# A helical minibinder against a bacterial CBS-domain protein

The target was a putative bacterial signal-transduction protein containing cAMP-binding and CBS domains, possibly represented here by just one domain.

Target sequence: MKVRDVMTNRVDWVAPNASVVEIAKLMKSNDVGSIPVCEDMKVEGIITDRDIVLKVVAAGKTIESCIAKDIMNSNLVTVTPDQDVHEAADLMSQYQIRRLPVVDQGKMIGIVALGDLAVERIHVNEAGDALSDISQGAHH

Starting binder: SEEEIRKRELSVAELWFAQQDVRRLTGDEEIDEEFEALIEALAKEKTVAGMRERLPDIKKFMASAKGKVKDEGIREKVMKILQKAFDEIKKILQ

All structures and outcomes were computed, so they describe the predicted quality of an interface and have no experimental support.

The 94-residue binder lay against the target mainly through helix 1. Near the start of that helix, E9 formed a salt bridge with target R4, E9 and A13 touched target I109, and L10 and E14 engaged target K107. F17 sat among target W13, C38, M41 and M108, while Q20, D21 and R24 gathered around target W13. W16 rested on the target loop carrying N9 and R10, and E36, from helix 2, paired with that arginine.

Each trial edited the baseline, meaning the best design up to that point.

## Trial 1: E9→D

With E9→D, predicted affinity fell sharply. The glutamate had reached target R4 and I109, and aspartate offered the same charge on a chain one methylene shorter. Reach may have mattered, but the variant could not be placed reliably enough to tell.

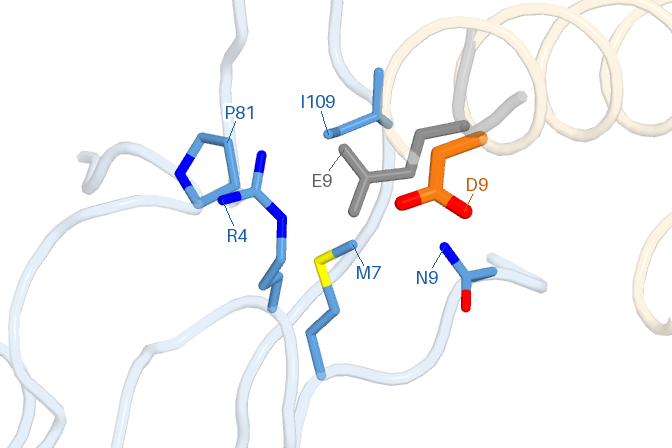
E9→D overlaid on the earlier pose, with the old side chain gray, the new one orange, and target residues including R4 and I109 blue. These views use one predicted model apiece and draw its polar contacts as dashes; the text counts only contacts that most of the models share.

## Trial 2: F17→M + D21→Y + R23→E + R24→W

F17→M + D21→Y + R23→E + R24→W was predicted to impair binding. It removed a positive charge near target R10, but also the F17 ring and the salt bridge from R24 to target E22. No dependable pose emerged to show what replaced them.

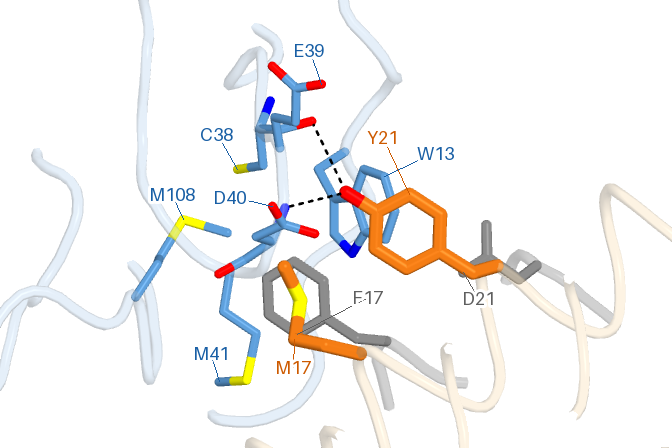
F17→M and D21→Y near target W13, C38, M41 and M108.

## Trial 3: D21→E

D21→E gave a much better predicted binder and became the baseline. Both side chains lay against target W13. The longer glutamate may have fitted the indole more comfortably, but the contacts did not explain so large a gain.

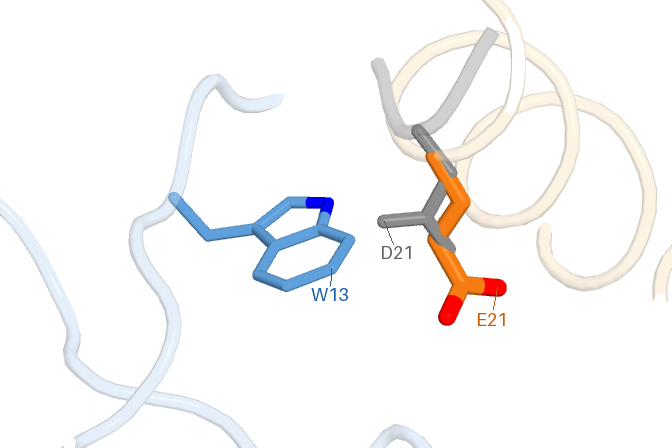
D21→E beside target W13.

## Trial 4: E9→K + L10→M + A13→V + Q19→L

E9→K + L10→M + A13→V + Q19→L was predicted to be strongly deleterious. Lysine reversed the charge facing target R4, and valine added bulk where A13 met target I109. Either could have hurt, though the binder's placement was too uncertain to say.

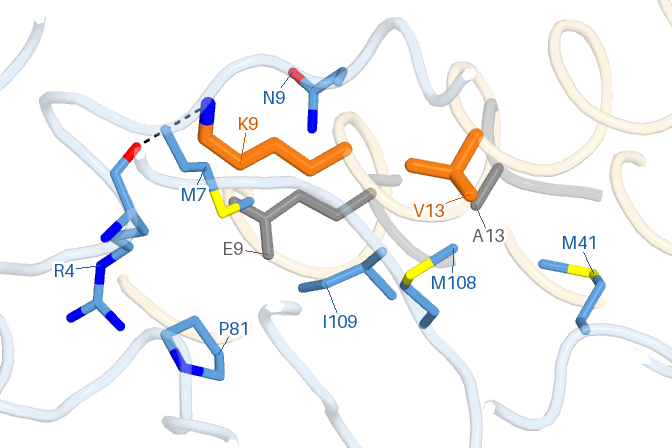
E9→K and A13→V near target R4, M41 and I109.

## Trial 5: L10→F + E14→R + A43→D + E76→A

Predicted affinity rose with L10→F + E14→R + A43→D + E76→A, and all four edits were carried forward. Position 10 switched from target K107 to M41, and position 14 kept target M41 while losing its salt bridge to K107. On helix 2, D43 gained a hydrogen bond to target N9, whereas position 76 on helix 4 still made no lasting contact. Aromatic packing on methionine and the new hydrogen bond were both plausible contributors, but neither was isolated.

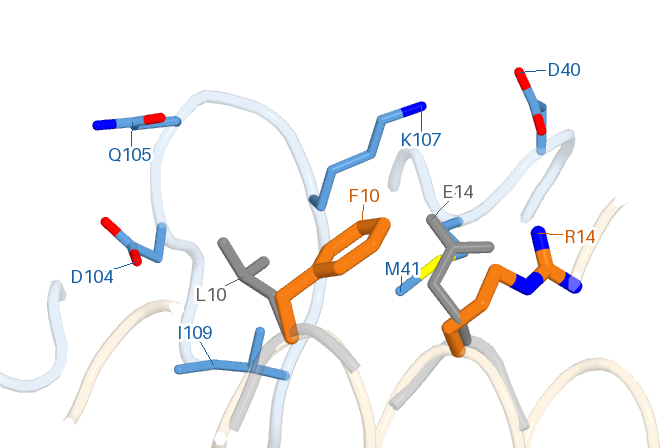
L10→F and E14→R near target M41, D104 and K107.

## Trial 6: W16→N + F17→M + Q20→F + R23→S

W16→N + F17→M + Q20→F + R23→S was expected to reduce affinity greatly. N16 gained hydrogen bonds to target N9, but M17 missed target M108. F20 exchanged the glutamine's hydrogen bonds to target V11 and W13 for wider packing on D12, W13 and L26. The losses apparently outweighed the gains.

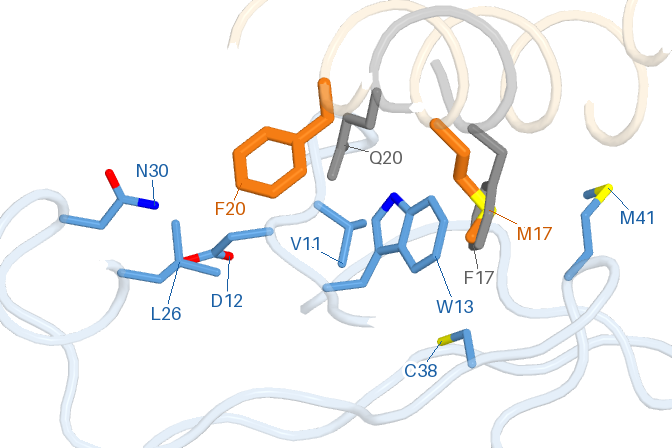
F17→M and Q20→F among target W13, L26, C38 and M41.

## Trial 7: A13→Y + W16→L + F17→V + R24→Y

A13→Y + W16→L + F17→V + R24→Y made a far poorer predicted binder, with no trustworthy pose. The edits put a large ring where alanine had met target I109, shrank two aromatic residues, and removed the arginine bonded to the backbone of target W13. Crowding and lost packing may both have contributed.

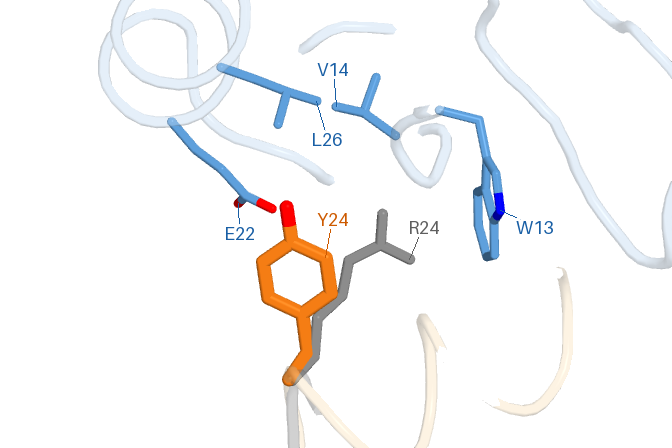
R24→Y superimposed on the earlier pose, near target W13, E22 and L26.

## Trial 8: E9→W + F17→V + Q19→V + R24→Y

E9→W + F17→V + Q19→V + R24→Y was predicted to impair binding severely, and its binding mode was unresolved. Q19 had made no lasting contact, but E9 had paired with target R4, and F17 and R24 had engaged target W13. Valine's low helix propensity may have added to the cost.

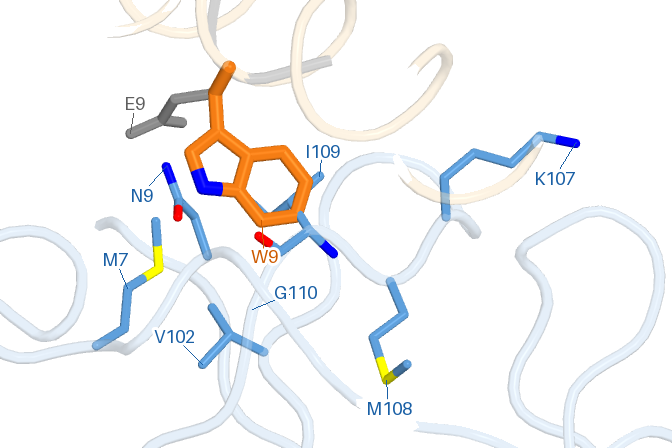
E9→W laid onto the earlier pose, near target M7, K107 and I109.

## Trial 9: F10→W

F10→W lowered predicted affinity. The indole left target M41 for D104 and Q105, donating a hydrogen bond to the aspartate. This suggested that a ring on the nonpolar methionine was worth more than the new polar contact.

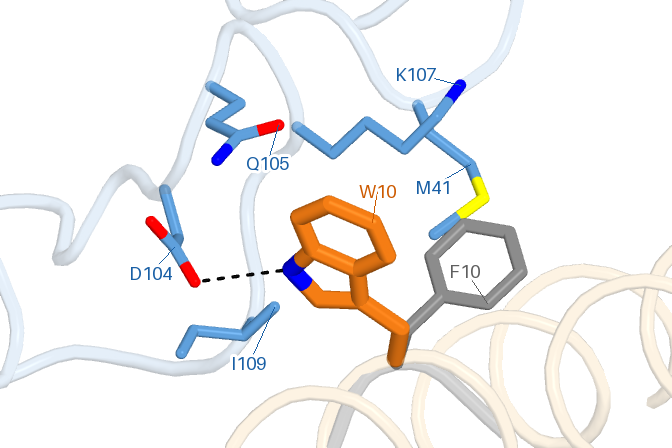
F10→W with target M41, D104 and Q105.

## Trial 10: E9→D

On this baseline, E9→D was predicted to be deleterious, though less so than in trial 1. Aspartate kept the salt bridge to target R4 but lost target I109, and Q20 lost its bond to the backbone of target W13. Charge alone seemed insufficient at position 9.

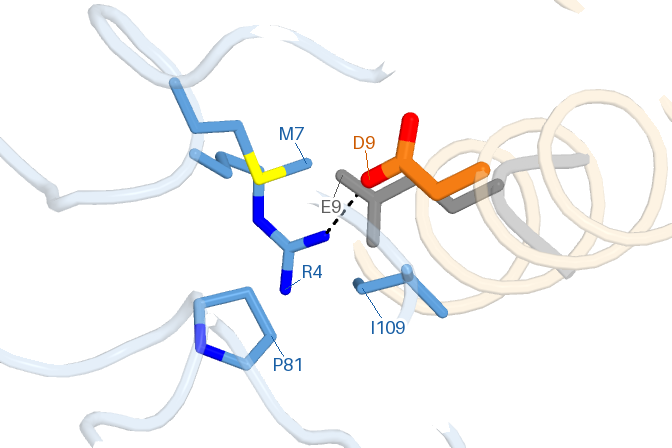
E9→D with target R4, M7, P81 and I109.

## Trial 11: E9→Q + Q19→N + Q20→A + E36→F

E9→Q + Q19→N + Q20→A + E36→F was predicted to be roughly neutral, and the baseline stood. The salt bridges from E9 and E36 to target R4 and R10 disappeared, as did the Q20 hydrogen bonds. In possible compensation, Q9 touched target M7 and bonded through its backbone to target N9, while V12 and F17 picked up target N9 and V11, respectively.

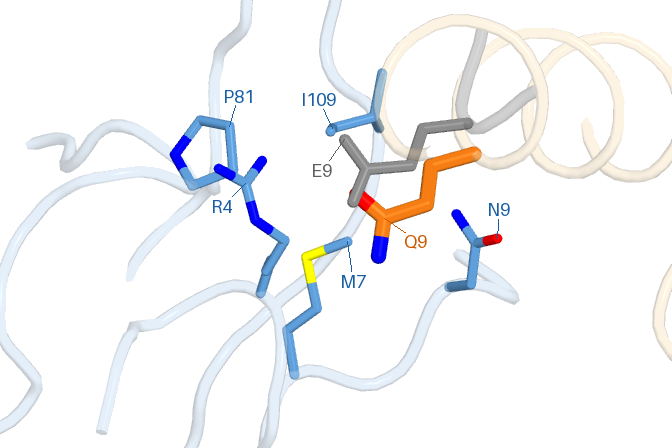
E9→Q near target R4, M7 and N9.

## Trial 12: R6→H + R14→L + W16→D + E36→Y

Predicted affinity fell steeply with R6→H + R14→L + W16→D + E36→Y. H6 replaced a salt bridge to target D82 with hydrogen bonds to D82 and D104, and D16 took over from E36 in pairing with target R10. Meanwhile F10 lost target M41 and R24 lost target W13, perhaps reflecting a poorer seating of helix 1.

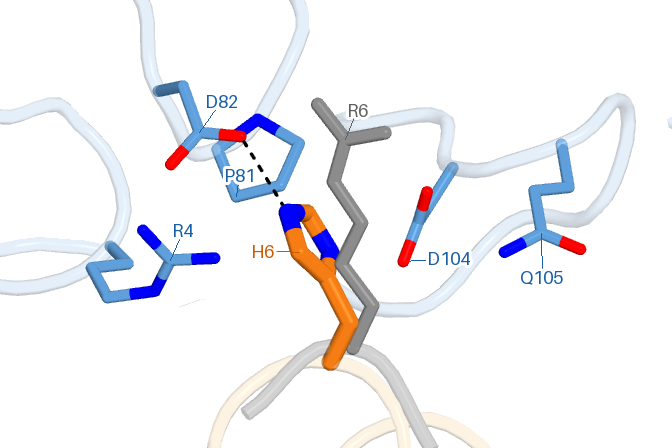
R6→H near target R4, D82 and D104.

## Trial 13: A13→N

A13→N was expected to reduce affinity. Asparagine still touched target I109, but E9 no longer did, and Q20 lost its bond to the backbone of target W13. A larger, polar group probably fitted poorly against the isoleucine.

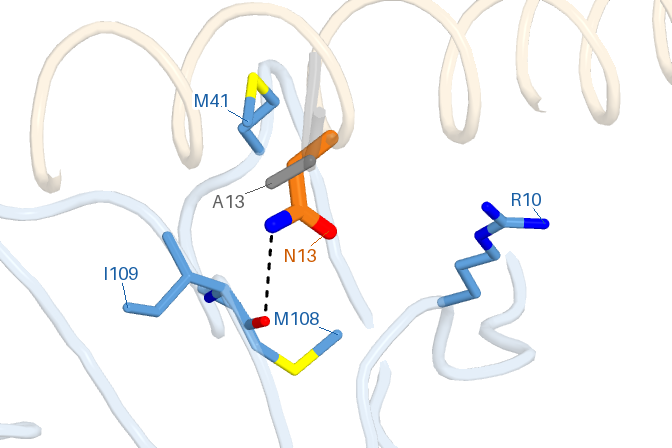
A13→N near target M41, M108 and I109.

## Trial 14: W16→R

W16→R was predicted to improve binding and joined the baseline. The tryptophan had rested on target R10; arginine kept that contact despite the like charge, and also packed against and hydrogen-bonded to target N9. V12 gained target N9, and F17 gained target V11. A long, flexible hydrogen-bond donor seemed to suit this polar loop.

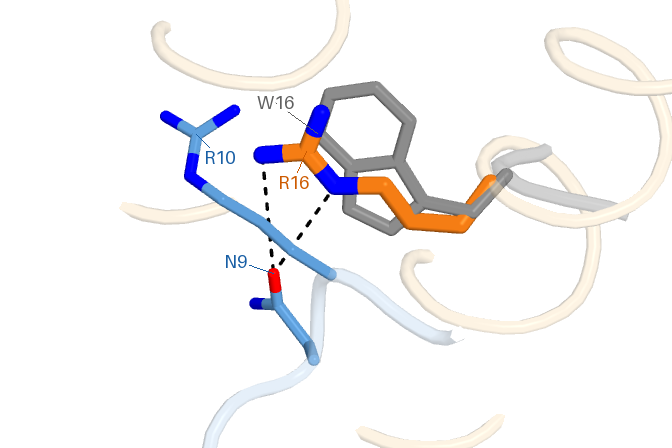
W16→R beside target N9 and R10.

## Trial 15: F17→L

F17→L produced a much poorer predicted binder. Leucine retained target W13 and M41 but lost V11, C38 and M108. Hydrophobicity alone was apparently not enough without the ring's breadth to span this patch.

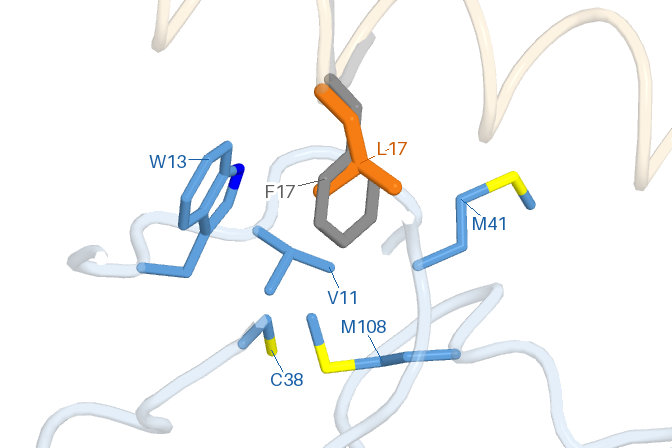
F17→L among target V11, W13, C38, M41 and M108.

## Trial 16: I5→F + R14→S + E21→S + R24→K

With I5→F + R14→S + E21→S + R24→K, predicted affinity fell. F5 added target P81, but S14 and S21 only grazed target M41 and W13, respectively. K24 kept the salt bridge to target E22 while giving up W13. Thinner coverage of the methionine and tryptophan was a likely cost.

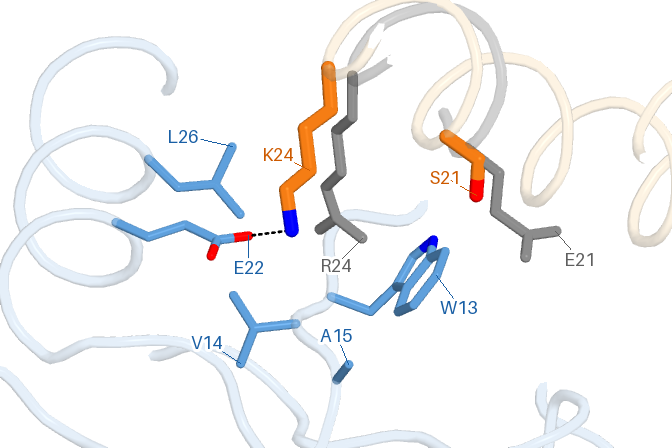
R24→K and E21→S near target W13 and E22.

## Trial 17: A13→R

A13→R was predicted to be highly deleterious. Arginine reached target N9 and bonded to the backbone of target I109, but E9 lost its packing on that isoleucine and V12 lost target N9. As with A13→N, the larger residue seemed to disturb its neighbours.

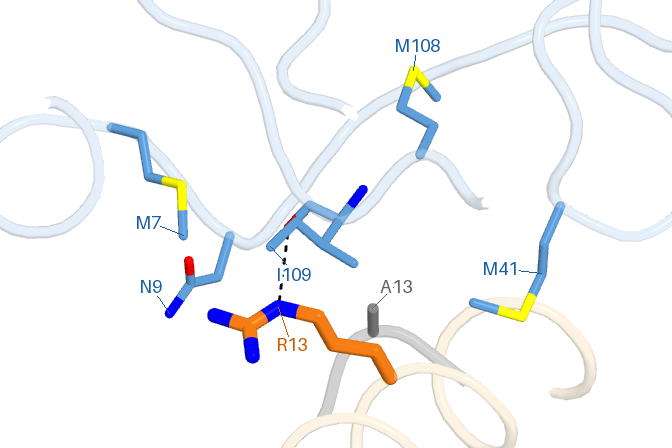
A13→R near target N9, M108 and I109.

## The final design and what the target wants

The best design came from trial 14 and was a far better predicted binder than the start. It carried L10→F + E14→R + W16→R + D21→E + A43→D + E76→A.

Final binder: SEEEIRKREFSVARLRFAQQEVRRLTGDEEIDEEFEALIEALDKEKTVAGMRERLPDIKKFMASAKGKVKDEGIRAKVMKILQKAFDEIKKILQ

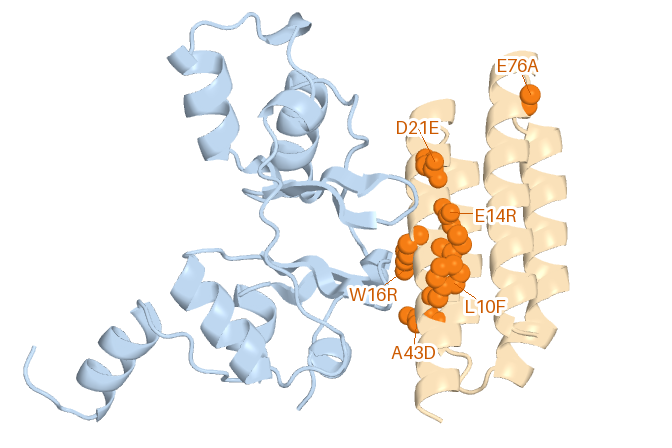
The final complex, with the target pale blue, the binder pale orange, and side chains that differ from the start as orange spheres.

The predictions favored a helix anchored by F17 across target V11, W13, C38, M41 and M108, with a small A13 against target I109. Single edits also supported phenylalanine over tryptophan at position 10 beside target M41, arginine over tryptophan at 16 on the target N9–R10 loop, and glutamate over aspartate at 9 and 21. R24 linked target W13 and E22, though it was never tested alone, and neither were R14 and D43. The charges of E9 and E36 and the hydrogen bonds of Q20 were dispensable in one combination.

The predictions argued against shortening positions 9 or 21, enlarging 13, or giving up the ring at 17. They also disfavored gaining a hydrogen bond at the price of established packing on target M41 or of crowding beside target I109.